The surface this nanobody covers on its target, a DUF4440 domain-containing protein from Xanthomonadales, spans helices, strands and loops. It mixes aromatic and methionine side chains with scattered charges.

Target sequence: MTTRAEILELERAFWQAMVDQQPTKAAALLPEKASMVSMYGVHHFSPAEYVAMAEQGTARVTGFSFSDEEVFFPIDDVAILTYKVRQNFEVDGKPQEMICFDSTTWAKRDGKWLAAAHTETPAQQGKPA

Starting nanobody: QVQLVESGGGLVQAGGSLRLSCAASGFIIEYAETRWYRQAPGKEREWVAAIPLLSDKTYYADSVKGRFTISRDNAKNTVYLQMNSLKPEDTAVYYCNVVILLGRGLSGDYWGQGTQVTVSA

The predicted pose of the binder on its target:
């Protein structure tokens, strides 16, 4: 029986693998075709393509914390997770922070949960006029 | 999808000024870190200036500090590089580059095609 806590642990494992600079571990949680949707567009990828993208990336996530987590199971083998994330990252060694709203659709196949689709949207933040 | 178009380059005498533009399409420039690089013939590309996402902080290479100013106009989805007190050593192709957060720690880099700046003695 899969619980809210188990889905959250999987999402944390994905983020932690990226913090640890182990994109192969993150990609092991992906199905053969996965997607990511953001304000920058729609990206489809295999696990191998994901690793290649991660190895070419300039920003490096260094930490994260979740809040406002919600998990529901519209059917037994599908979990929808939504949350707010405070992420810490570096660009050229300069530490930065961004708050985003994220979702992940986890789907179970052959007893294994895979992150089929992810969305990330920056939270609106204050800025000078 | 993501496109960056630099403009504003040209020929200018030493001591003159130019303003380069980096017009973004396919994304909101405020949510990207924008960097300017330059490359002179036969030289490696070098970093010039940066403006982080969601921030008014600005950063400069020592060689341009005090002479160049990077800025962002969110309404026009454009980043600028104001170049004052230009020297022949500033002659290069100038490139706009953005770093974009794609989700869960993934990022992407995108480059414009460049704009030529030539500073005559």
């Amino acid at each position: 029986m899969t619980t809210r806590a188990e889905i959250l642990e999987l999402e944390r494992a994905f983020w932690q693998a990226m913090v640890d600079q182990q994109p192969t571990k993150a990609a092991a949680l992906l199905p053969e075709k996965a997607s990511m949707v953001s304000m920058y567009g729609v990206h489809h990828f295999s696990p191998a393509e994901y690793v290649a993208m991660a190895e070419q990336g300039t920003a490096r996530v260094t930490g994260f914390s979740f809040s406002d987590e919600e998990v529901f199971f519209p059917i037994d083998d599908v979990a929808i997770l939504t949350y707010k994330v405070r992420q810490n990252f570096e660009v050229d060694g300069k530490p930065q922070e961004m708050i985003c709203f994220d979702s992940t659709t986890w789907a179970k196949r052959d007893g294994k949960w895979l992150a089929a689709a992810h969305t990330e949207t920056p939270a609106q933040q204050g800025k000078p006029a | 999808q993501v496109q960056l178009v630099e403009s504003g380059g040209g020929l200018v005498q030493a001591g003159g000024s130019l303003r380069l533009s980096c017009a973004a399409s396919g994304f909101i420039i405020e949510y990207a870190e924008t960097r300017w690089y330059r490359q002179a013939p036969g030289k490696e590309r070098e970093w010039v200036a940066a403006i982080p996402l969601l921030s008014d902080k600005t950063y400069y290479a020592d060689s341009v500090k005090g002479r160049f100013t990077i800025s962002r106009d969110n309404a026009k989805n454009t980043v600028y590089l104001q170049m004052n007190s230009l020297k022949p050593e500033d002659t290069a192709v100038y490139y706009c580059n953005v770093v974009i957060l794609l989700g869960r720690g993934l990022s992407g880099d995108y480059w414009g095609q460049g704009t030529q700046v030539t500073v005559s003695a």

All structures and binding outcomes here are computational estimates, and none has been measured. Numbering runs sequentially along each chain, without an antibody scheme. Target residues are identified as such, and all others are the binder's. Each trial modifies the parent, the best design so far.

Problem 1. Arg104 in CDR3 forms a salt bridge with target Glu11 and touches target Phe14 and His118, hydrogen bonding to the latter. Is the R104P variant likely to gain or lose affinity?

Solution. It is predicted to lose a great deal. Proline contacts target Phe14, Trp15, Met36 and His118, but the binder shifts, and Glu33 and Ser107 each lose a hydrogen bond. Proline's constrained backbone may distort the loop.

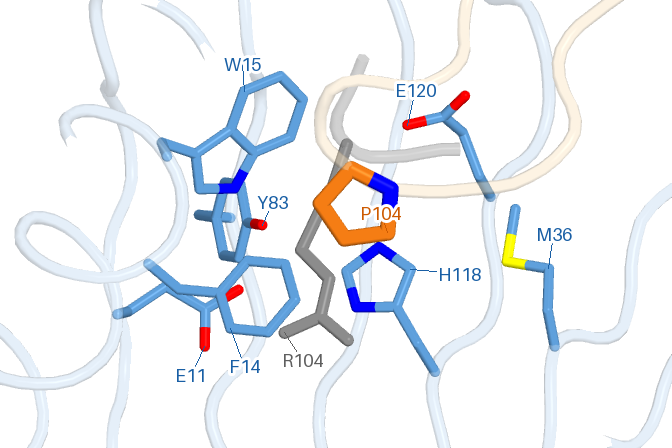
R104P, with the old side chain gray, the new one orange, and target residues, including Glu11, Phe14 and His118, blue. Throughout, dashed lines are the polar contacts of just the one model drawn; the text goes by what most predictions agree on, which may be fewer bonds.

Problem 2. In CDR3, Val99 touches target Val91, Arg104 pairs with target Glu11, and Leu106 lies against target Tyr50, Met53 and Ala54. How would V99Y+R104M+L106W change engagement with the target?

Solution. It greatly weakens predicted engagement. No reliable binding arrangement emerges, so contacts cannot explain the loss, though the two large aromatics may crowd the interface.

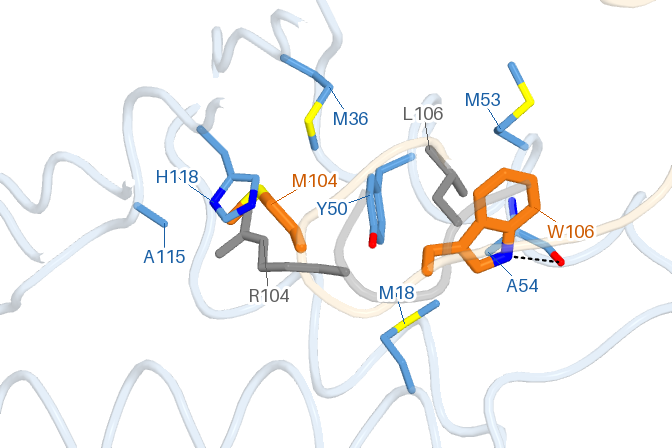
R104M and L106W near target Met36, Tyr50, Met53 and His118.

Problem 3. Leu101 rests on target Phe89 and Met98, Arg104 reaches target Glu11, and Ser107 hydrogen bonds to the backbone of target Thr58 and Ala59. Does L101I+R104L+S107D make this a weaker binder?

Solution. Yes, it is predicted to be much weaker. Ile101 and Asp107 keep those partners, while Leu104 gives up the salt bridge and the binder shifts. The fit of CDR3 may suffer, but no single substitution can be blamed.

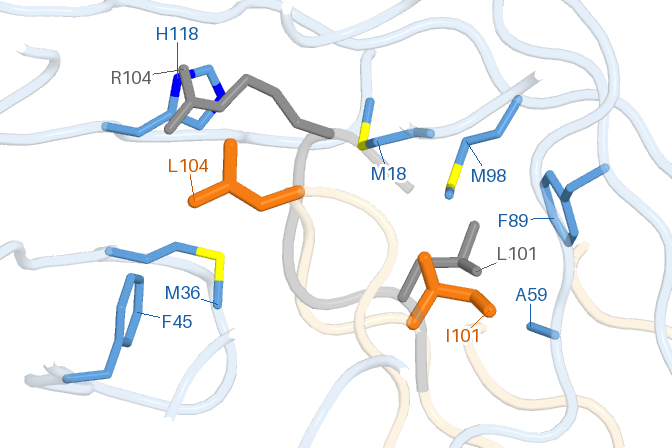
R104L and L101I near target Met36, Phe89, Met98 and His118.

Problem 4. Tyr31 in CDR1 touches target Met39 and Pro122, and its backbone hydrogen bonds to target Tyr40. Assume Y31I is introduced. Is binding predicted to drop?

Solution. Yes, it is predicted to drop. Isoleucine contacts target Met39 and Tyr40 and keeps the hydrogen bond, but misses target Pro122. It probably lacks the ring's reach.

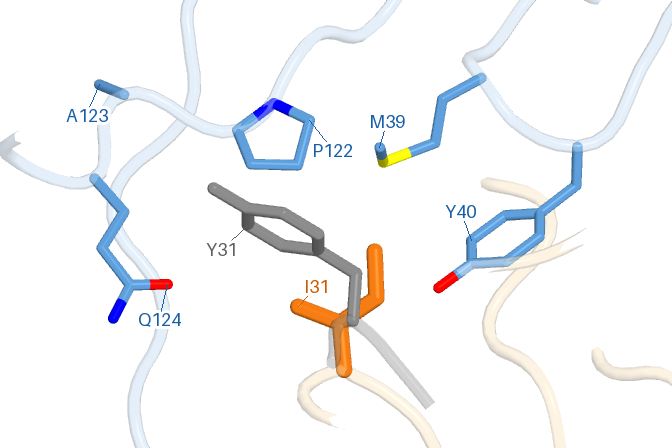
Y31I beside target Met39, Tyr40 and Pro122.

Problem 5. Glu33 in CDR1 touches target Val91, hydrogen bonds to target Gln96 and sits near target Asp92. Is the E33V variant likely to gain or lose affinity?

Solution. It is predicted to gain affinity and becomes the parent. Valine still touches target Val91, and Arg35 now settles against target Asp92. Removing the repulsion between two negative charges probably outweighs the lost hydrogen bond.

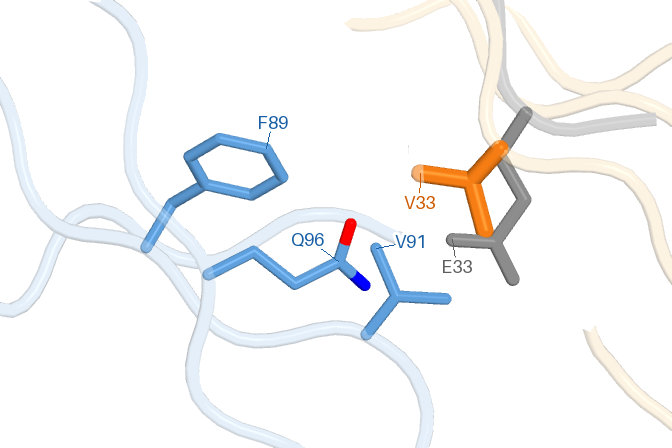
E33V beside target Phe89, Val91 and Gln96.

Problem 6. Leu53 in CDR2 contacts target Phe89 and Met98, Ile100 touches target Tyr40, and Ser107 bonds to the backbone of target Thr58 and Ala59. How would L53V+I100L+S107D change engagement?

Solution. Predicted engagement is about unchanged, so the parent stays. All three positions keep their partners. Val53 gains a backbone hydrogen bond to target Gln96 while Tyr31 loses its bond to target Tyr40, perhaps an even trade.

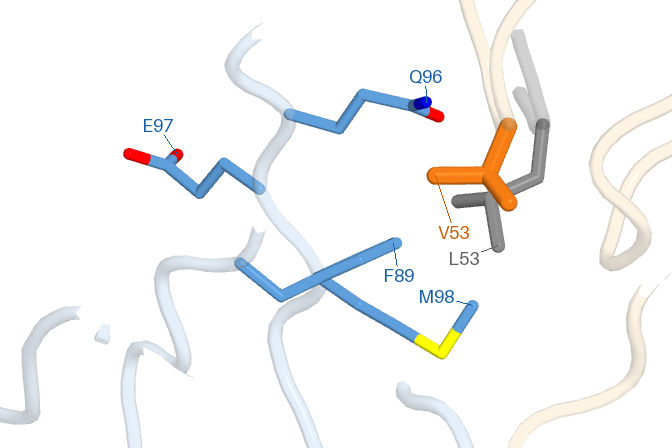
L53V beside target Phe89, Gln96 and Met98.

Problem 7. Phe27 in CDR1 lies against target Tyr40, Val99 touches target Thr58 and Val91, and Ser107 bonds to the backbone of target Thr58 and Ala59. Does F27K+V99I+S107P make this a weaker binder?

Solution. Yes, modelled binding is weaker. Lys27 only grazes target Met39, Ile99 keeps just target Val91, and Pro107 meets target Gly57 without serine's hydrogen bonds. Losing the aromatic contact, those bonds or both could be responsible.

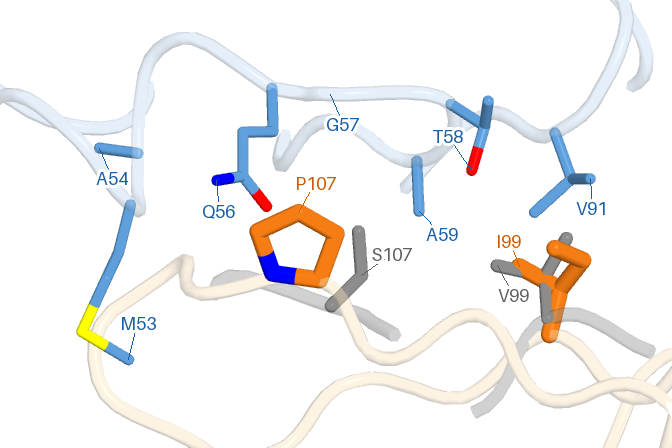
S107P and V99I near target Gly57, Thr58, Ala59 and Val91.

Problem 8. Leu54 in CDR2 touches target Gln125. In CDR3, Gly103 skims target Met36 and Glu120, and Gly105 skims target Met18 and Val61. If L54Y+G103S+G105S is introduced, is binding predicted to drop?

Solution. Yes, a drop is predicted. Ser103 hydrogen bonds to target Glu120 and Ser105 to target Tyr50, but Tyr54 makes only glancing contacts and Leu53 leaves target Phe89. The loop may need glycine's small size or flexibility more than extra bonds.

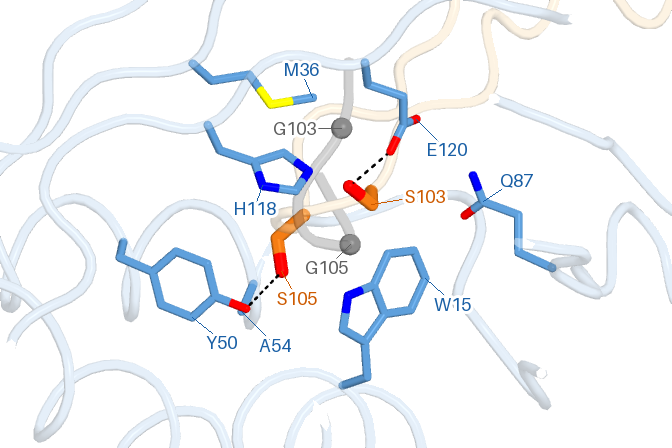
G103S and G105S near target Trp15, Tyr50 and Glu120.

Problem 9. Leu102 contacts target Tyr40, Gly103 brushes target Met36 and Glu120, and Leu106 covers target Tyr50, Met53 and Ala54. Is the L102V+G103Q+L106T variant likely to gain or lose affinity?

Solution. It is expected to lose affinity. Gln103 hydrogen bonds to the backbone of target Val37 and Thr106 keeps leucine's partners, but Val102 hardly reaches target Tyr40. Shortening two leucines may sacrifice hydrophobic burial.

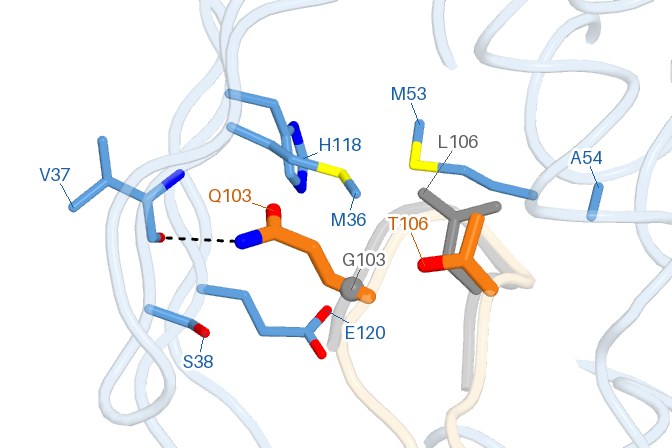
L106T and G103Q near target Met36, Val37, Met53 and Glu120.

Problem 10. Arg35 in CDR1 forms a salt bridge with target Asp92, while Leu53 and Leu101 share target Phe89 and Met98. How would R35F+L53H+L101S change engagement?

Solution. It sharply weakens predicted engagement. Phe35 touches target Val91 and Lys94 without a salt bridge, His53 bonds to the backbone of target Glu97, and Ser101 loses target Phe89. The missing charge pair and the polar groups on a hydrophobic patch are both plausible causes.

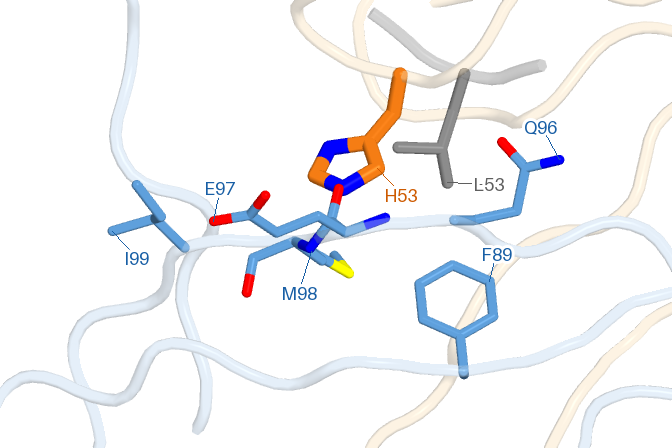
L53H beside target Phe89, Glu97 and Met98.

Problem 11. Pro52 in CDR2 touches target Gln96, Leu53 contacts target Phe89 and Met98, and Ile100 meets target Tyr40. Does P52N+L53V+I100L make this a weaker binder?

Solution. No, it is predicted to be stronger, and all three substitutions join E33V in the parent. Asn52 hydrogen bonds to target Gln96 and the backbone of target Pro95. Val53 adds a backbone bond to target Gln96, and Leu100 stays on target Tyr40. Since L53V and I100L bring no gain alongside S107D in trial 6, Asn52 is the likeliest contributor, though it is not tested alone.

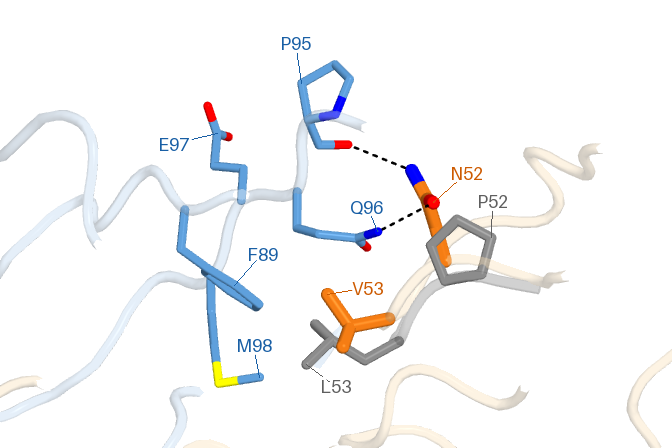
L53V and P52N beside target Phe89, Pro95, Gln96 and Met98.

Problem 12. In this parent, Arg104 pairs with target Glu11, hydrogen bonds to target Thr104 and His118, and lies against target Phe14, Met36 and His118. Assume R104L is introduced. Is binding predicted to drop?

Solution. No, it is predicted to stay about level, and the parent keeps arginine. Leucine loses the polar side-chain interactions but retains the packing and adds target Phe45. Nonpolar contact apparently compensates, so the salt bridge alone probably does not explain the losses in trials 1 to 3.

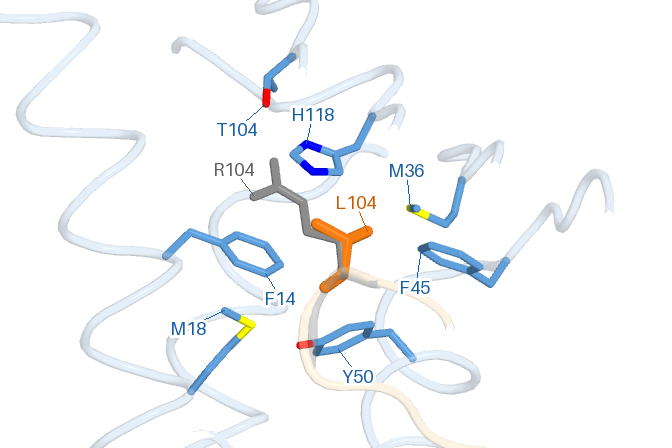
R104L among target Phe14, Met36, Phe45 and His118.

Problem 13. Asn52 hydrogen bonds to target Pro95 and Gln96, Leu102 touches target Tyr40, and Gly103 skims target Met36 and Glu120. Is the N52L+L102R+G103Y variant likely to gain or lose affinity?

Solution. A large loss is predicted. Leu52 touches target Lys94 and Gln96 without asparagine's bonds, Arg102 stays on target Tyr40, and Tyr103 reaches target Phe14, Met36, Phe45, Tyr50 and His118. The lost bonds may matter, as may tyrosine crowding the site Arg104 occupies.

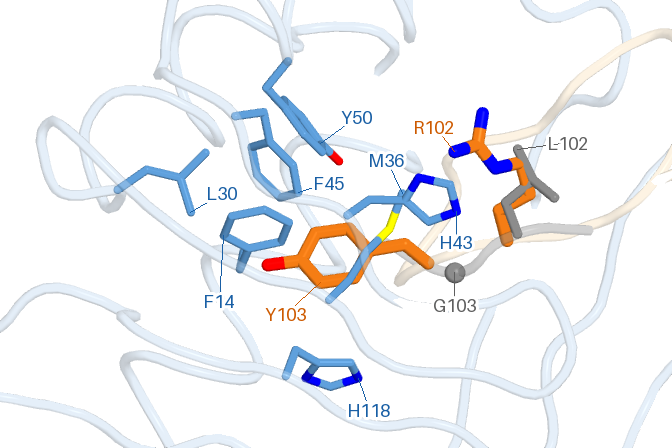
G103Y and L102R near target Phe14, Met36, Phe45 and Tyr50.

Problem 14. Ser107 touches target Ala59 and hydrogen bonds to the backbone of target Thr58 and Ala59. How would S107D alone change engagement?

Solution. It leaves computed engagement about the same, and the parent keeps serine. Aspartate preserves both bonds and adds packing against target Gly57 and Thr58, so either small polar residue seems to serve. With R104L also neutral alone, trial 3 may reflect L101I or the combination, although its parent differs.

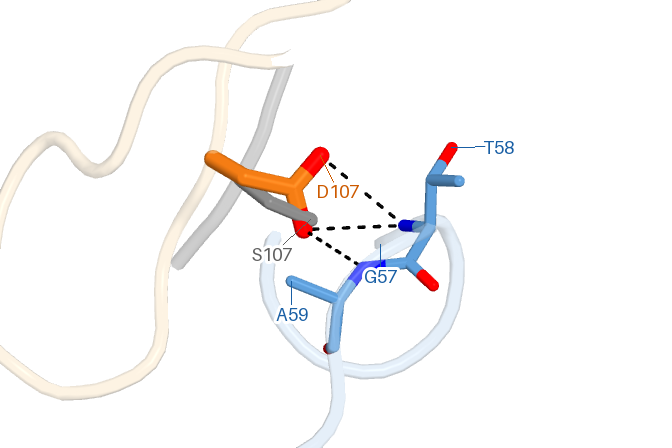
S107D beside target Gly57, Thr58 and Ala59.

Problem 15. Gly103 brushes target Met36 and Glu120, Leu106 covers target Tyr50, Met53 and Ala54, and Asp109 hydrogen bonds to target Thr58. Does G103R+L106F+D109Y make this a weaker binder?

Solution. Yes, predicted binding is far weaker. Arg103 gains a salt bridge with target Glu120, Phe106 trades target Ala54 for target Phe45, and Tyr109 touches target Thr58 without a hydrogen bond. Three larger side chains may be more than CDR3 can comfortably fit here.

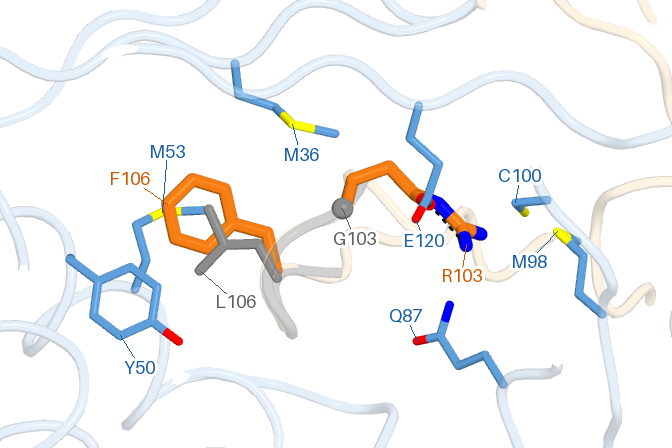
L106F and G103R near target Met36, Tyr50, Met53 and Glu120.

Problem 16. Gly108 in CDR3 has no consistent contact with the target. Assume G108S is introduced. Is binding predicted to drop?

Solution. No, it is predicted to stay about level, and the parent stands. Serine also finds no lasting partner on the target, which probably explains why little changes.

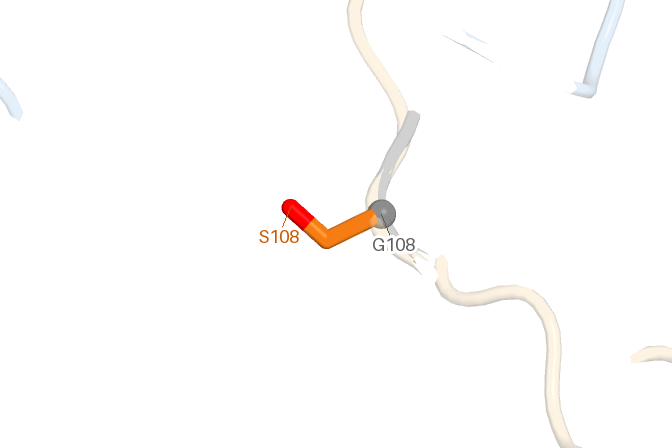
G108S, with no target residue near enough to be drawn.

The best design overall carries E33V+P52N+L53V+I100L. It is predicted to bind far better than the starting nanobody, with a confidently modelled interface.

Final nanobody: QVQLVESGGGLVQAGGSLRLSCAASGFIIEYAVTRWYRQAPGKEREWVAAINVLSDKTYYADSVKGRFTISRDNAKNTVYLQMNSLKPEDTAVYYCNVVLLLGRGLSGDYWGQGTQVTVSA

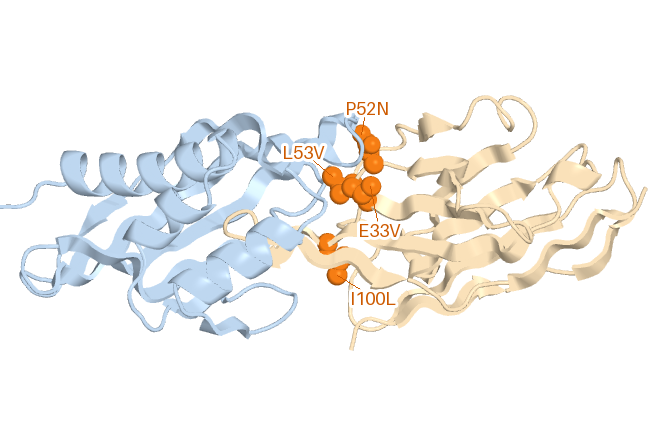
The final complex, with the target pale blue, the binder pale orange and the side chains that differ from the start as orange spheres.

Against this target, the predictions favor broad hydrophobic contact supported by a few well-placed polar groups. Aliphatic side chains at binder positions 53 and 101 cover the patch formed by target Phe89 and Met98. Phe27, Leu100 and Leu102 gather around target Tyr40, Tyr31 spans target Met39 and Pro122, and Leu106 rests on the helix bearing target Tyr50. Position 104 accepts arginine or leucine against target Phe14, Met36 and His118.

Near target Asp92, the favored arrangement is a small nonpolar residue at binder position 33, with Arg35 supplying the opposite charge. Asparagine at 52 offers hydrogen bonds to target Pro95 and Gln96, and serine or aspartate at 107 suits the backbone of target Thr58 and Ala59.

The predictions argue directly against glutamate at binder position 33, isoleucine at 31 and proline at 104. Less certainly, because these substitutions come only in groups, they discourage replacing Gly103 or Gly105, resizing Leu102 or Leu106, and putting polar residues at 53 or 101, even when a new hydrogen bond or salt bridge appears.